Student: How does a binder grip a site that mixes greasy, aromatic side chains with charged residues and a glycine-rich loop? The target is a Vibrio peptidyl-prolyl cis-trans isomerase, and the binder is a nanobody, each numbered sequentially along its chain.

Target: MKVHYHGELLDGTVFDSSVERGEPISFGLNQVIKGWQEGVQLMVVGEKTRFYIPSNLGYGKNGTGPIPPSAVLIFDVELLAIE

Starting binder: DVQLQESGGGLVQAGGSLRLSCAASGSSIKRFNVGWWRQAPGKEREFVARITFKGTVYLADSVKGRFTISIDSAENTLALQMNRLKPEDTAVYYCFALRLIDYWGQGTQVTVSS

Tutor: It has to cover the nonpolar surface while giving buried polar groups hydrogen-bond partners. Every structure and binding effect we discuss is computed, not measured.

Student: The binder's F96, in CDR3, rests on the target's G65 and P66. Is binding weaker or stronger with F96Y?

Tutor: Neither, by prediction, so the start remains the running best. Tyrosine meets the same loop residues, and its hydroxyl appears to add nothing.

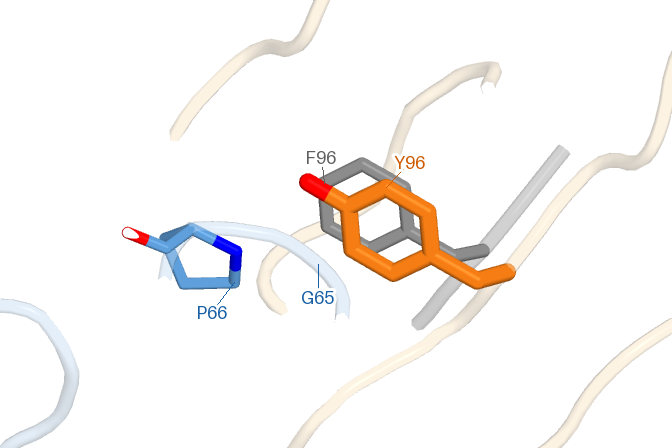
F96Y beside target G65 and P66, with the old side chain gray, the new one orange and target residues blue. The close-ups each come from a single predicted structure, whose polar contacts are dashed; only those that persist from model to model count as bonds in the text.

Student: The binder's I101, in CDR3, touches the target's Q31. True or false: I101F would cost some binding.

Tutor: True, predicted binding drops. The design has no reliable pose, so I can only infer that a ring fits this spot less well than isoleucine.

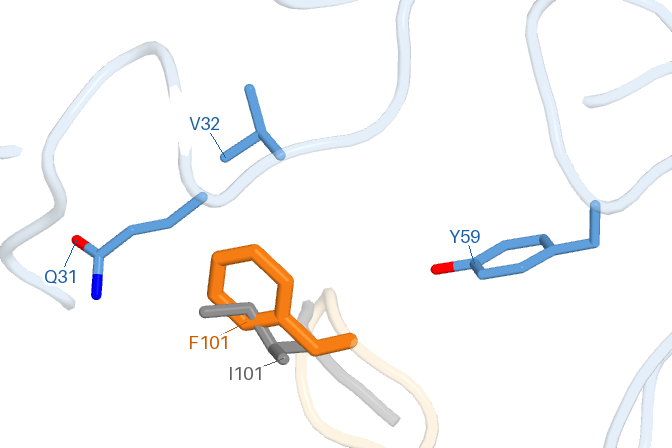
I101F with target Q31, V32 and Y59.

Student: Next door, the binder's L100 nestles against target Y5, I25, F27, V32 and W36, while its backbone hydrogen-bonds to Y5, D16 and Y59. Does L100K make the binder stickier?

Tutor: No, it is predicted to be far less sticky. Lysine's placement is uncertain, but burying a charge in this hydrophobic pocket is probably costly.

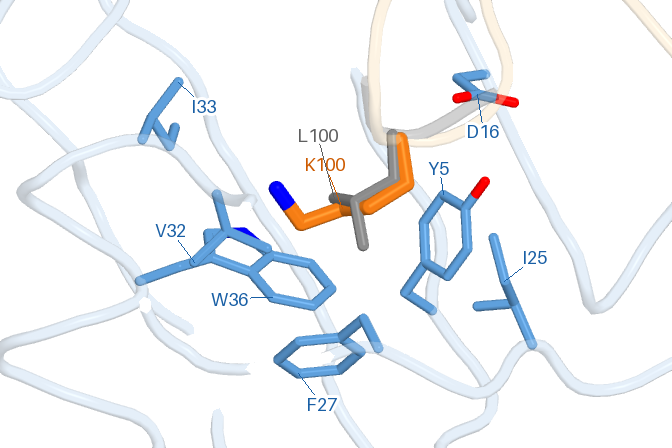
L100K among target Y5, I25, F27, V32 and W36.

Student: In CDR1, the binder's R31 has a salt bridge to target E23 and a backbone hydrogen bond to target R21. Would you estimate that R31K improves, impairs or maintains binding?

Tutor: It likely maintains predicted binding, and R31 stays. Lysine only grazes those residues, which suggests that the exact salt bridge matters little.

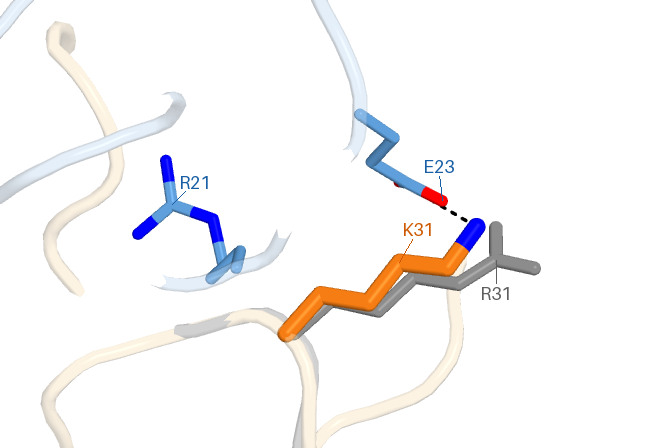
R31K near target R21 and E23.

Student: The binder's Y58, in CDR2, has no consistent contact with the target. Is binding lower or higher after Y58S?

Tutor: Lower, as computed, and the pose is uncertain. The contacts don't explain this loss.

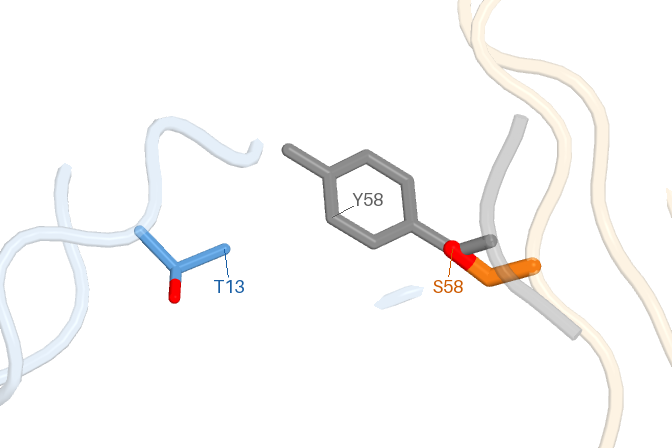
Y58S with target T13.

Student: Back to the binder's leucine in the hydrophobic pocket. Does L100F give better affinity than the running best has?

Tutor: No, poorer predicted affinity, with no dependable pose. Phenylalanine is nonpolar too, so the pocket seems to select for size and shape as well.

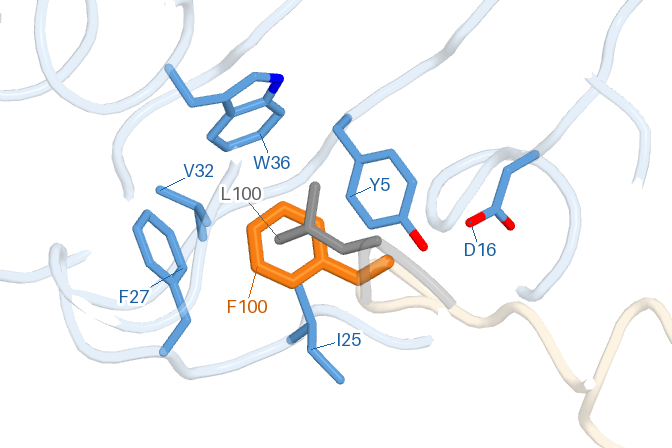
L100F among target Y5, I25, F27, V32 and W36.

Student: The binder's L98, in CDR3, leans on target P66, and its L100 occupies the pocket. Weaker or stronger with L98H+L100W?

Tutor: Weaker, by prediction. Neither new side chain can be placed with confidence. Tryptophan may crowd the pocket, but this design can't separate the two mutations.

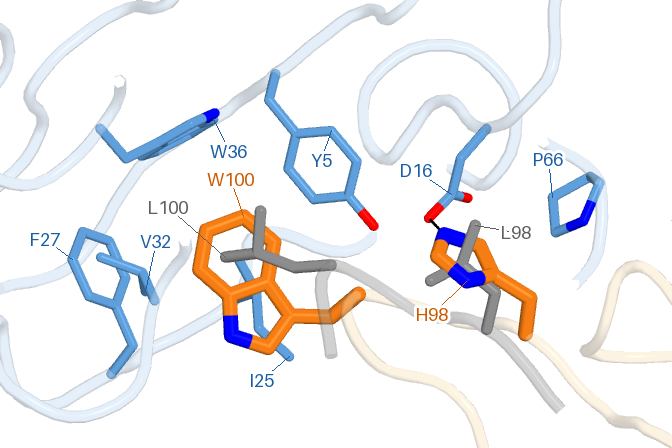
L98H+L100W with target Y5, I25, W36 and P66.

Student: The binder still has F96 against target G65 and P66. True or false: F96W would sacrifice some binding.

Tutor: True, modelled binding falls, and the geometry is unresolved. Since tyrosine is tolerated, the space may suit a single ring better than tryptophan's fused pair.

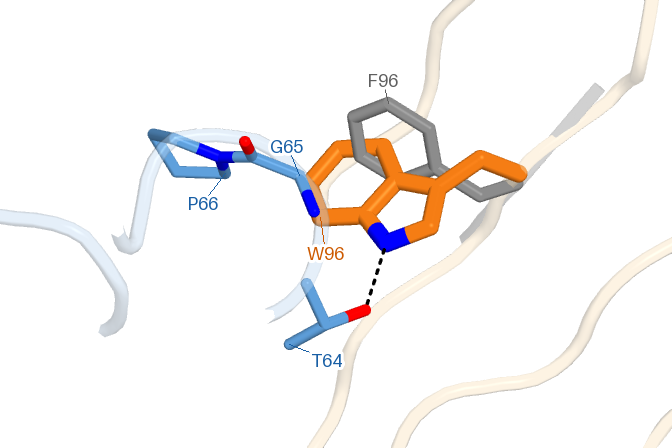
F96W beside target T64, G65 and P66.

Student: The binder's R31 pairs with target E23, and its CDR3 residue D102 touches and hydrogen-bonds to target T64. Does R31N+D102N make it stickier?

Tutor: No, much less sticky in the prediction, with no trustworthy pose. Each mutation removes a charge, which might disturb contacts or loop shape, but neither can be blamed alone.

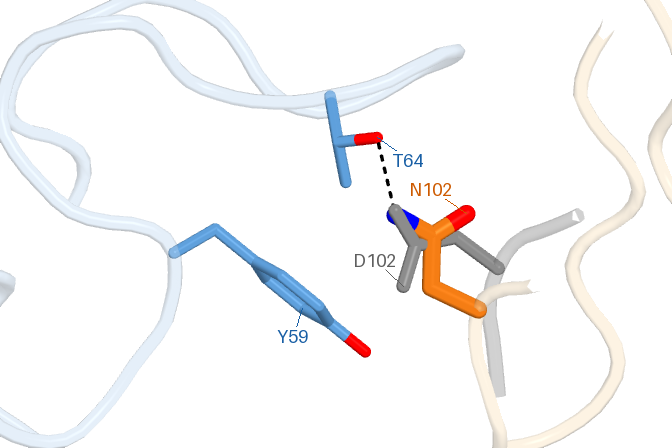
The D102N mutation with target Y59 and T64.

Student: The binder's R99, in CDR3, lies against target I25 and R21, close to the latter's like charge. What is your estimate for R99P?

Tutor: It likely impairs binding, and the predicted loss is large. No clear pose emerges. Proline removes the repulsion, but it also restricts the backbone, perhaps misplacing the binder's neighboring L100.

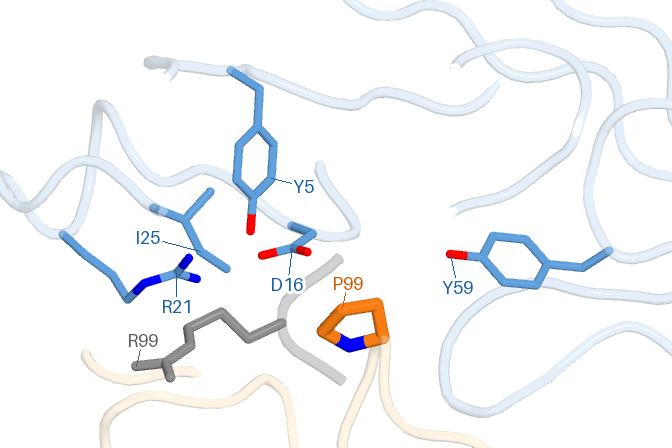
R99P laid onto the earlier design's pose, with target D16, R21 and I25.

Student: The binder's L98 contacts only P66 on the target. Is binding lower or higher after L98F?

Tutor: Higher, as predicted, making this the running best. F98 keeps target P66 and reaches F15, D16, Y59 and I67, so the ring probably fills space that leucine leaves open. The binder's L100 also settles differently, gaining target F75 while losing F27 and both its packing and hydrogen bond with Y5.

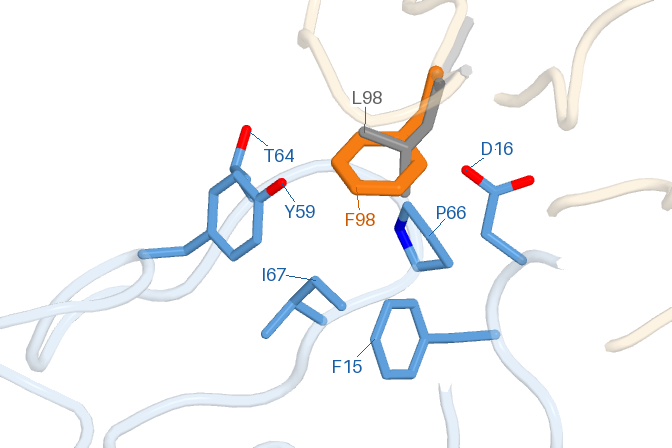
L98F among target F15, D16, Y59, P66 and I67.

Student: The binder's N33, in CDR1, hydrogen-bonds to target D16 and the backbone of F15, both of which its F98 now touches. Does N33W+F98M give better affinity than the running best has?

Tutor: No, far poorer computed affinity, and the pose is unsettled. Tryptophan may break asparagine's bonds, and methionine may lose the ring's packing, but their shares are unknown.

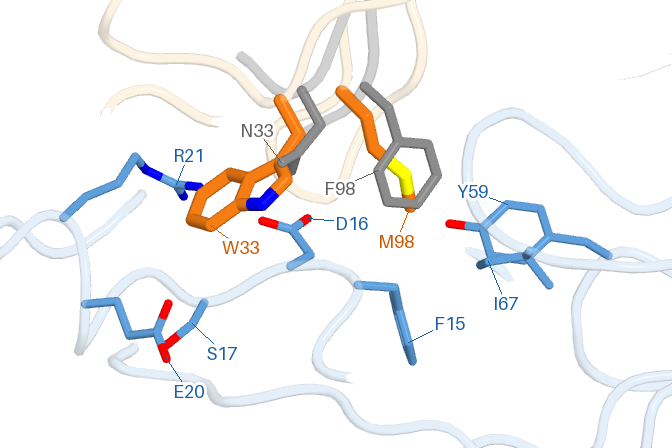
N33W+F98M with target F15, D16, Y59 and I67.

Student: The binder's L100 now sits against target V32, W36 and F75, with its backbone bonded to D16 and Y59. Weaker or stronger with L100D?

Tutor: Far weaker, by prediction, with no reliable placement. As with lysine, the likely cost is stripping water from a charge to bury it among nonpolar groups.

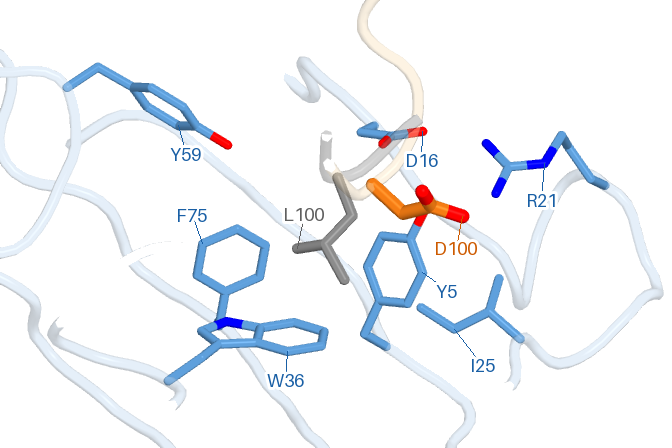
L100D among target D16, W36, Y59 and F75.

Student: In CDR2, the binder's F53 lies across target E20 and R21. True or false: F53Y would cost binding.

Tutor: False; it gains predicted binding and joins L98F in the running best. Y53 keeps those contacts, touches target D16, and hydrogen-bonds to target E20 and the S17 backbone. A hydroxyl plausibly suits this polar patch. Elsewhere, binder K54 gains a salt bridge to target E20, while binder N33 loses its bond to target D16.

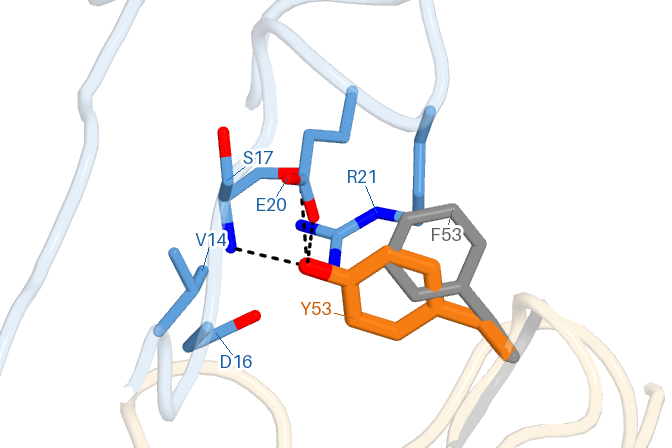
F53Y with target D16, S17, E20 and R21.

Student: The binder's R99 still presses against the target's positive R21, and its D102 still bonds to target T64. Does R99Q+D102P make it stickier?

Tutor: Yes, it is predicted to be stickier, and both mutations enter the running best. Q99 touches target R21 without the charge conflict, while P102 stays against target T64 without the hydrogen bond. Relieved repulsion or a stiffer loop could be responsible, but neither mutation is tried alone.

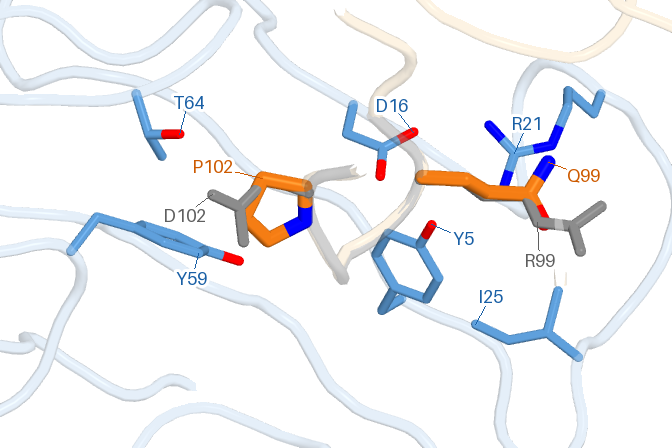
R99Q+D102P with target R21, I25, Y59 and T64.

Student: The binder's R31 now pairs with target E23 while close to the like-charged target R21, and its K54, in CDR2, only brushes target E20. Does R31K+K54Q improve, impair or maintain binding?

Tutor: It likely maintains computed binding, so neither mutation is kept. K31 skims target R21 and E23, Q54 skims target E20, and binder N33 picks up target P66. These positions seem to tolerate mild substitutions.

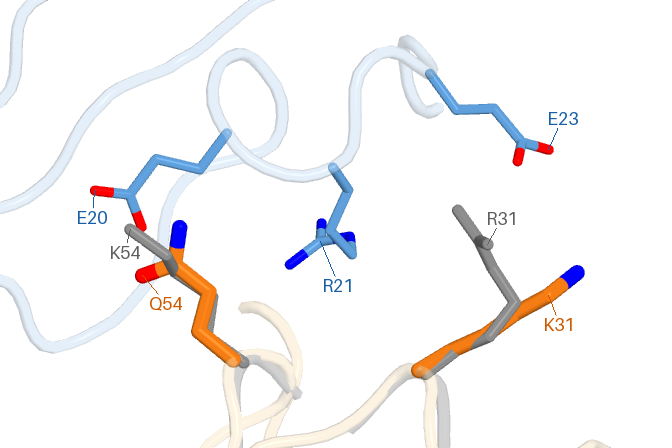
R31K+K54Q near target E20, R21 and E23.

Student: Which design is best overall?

Tutor: The one with F53Y+L98F+R99Q+D102P. Its predicted binding is far better than the start's, and its interface is modelled with confidence.

Final binder: DVQLQESGGGLVQAGGSLRLSCAASGSSIKRFNVGWWRQAPGKEREFVARITYKGTVYLADSVKGRFTISIDSAENTLALQMNRLKPEDTAVYYCFAFQLIPYWGQGTQVTVSS

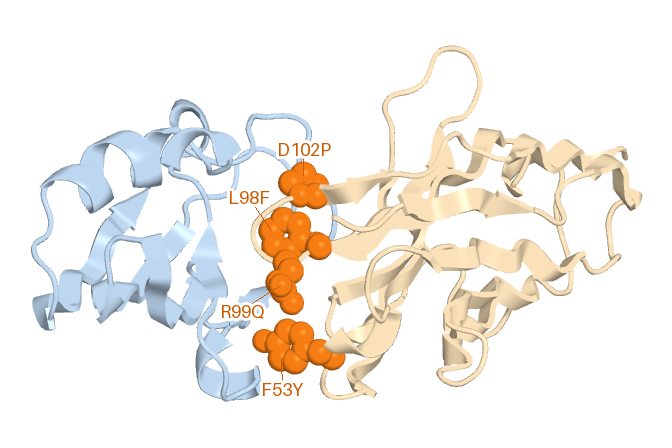
The whole final complex, with the target pale blue, the binder pale orange and the side chains of F53Y+L98F+R99Q+D102P as orange spheres.

Student: So what does this target want from a binder?

Tutor: The predictions favor a CDR3 with well-fitted nonpolar side chains. That means leucine at binder position 100, in the pocket with its backbone bonded to target D16 and Y59, and phenylalanine at 98, against target F15, Y59, P66 and I67. Isoleucine suits 101, and phenylalanine or tyrosine suits 96. The binder's framework residues W37 and W104 also hold the target loop around T64, though no design varies them.

On the polar side, they favor tyrosine at binder position 53, where it can both pack and hydrogen-bond. Glutamine at 99 with proline at 102 is favored as a pair, and either arginine or lysine serves at 31.

They disfavor a charge of either sign at binder position 100, phenylalanine at 100 or 101, tryptophan at 96, proline at 99 and serine at 58. The combinations L98H+L100W, R31N+D102N and N33W+F98M also lose predicted binding. Added bulk appears to pay only where the target has room and matching chemistry for it.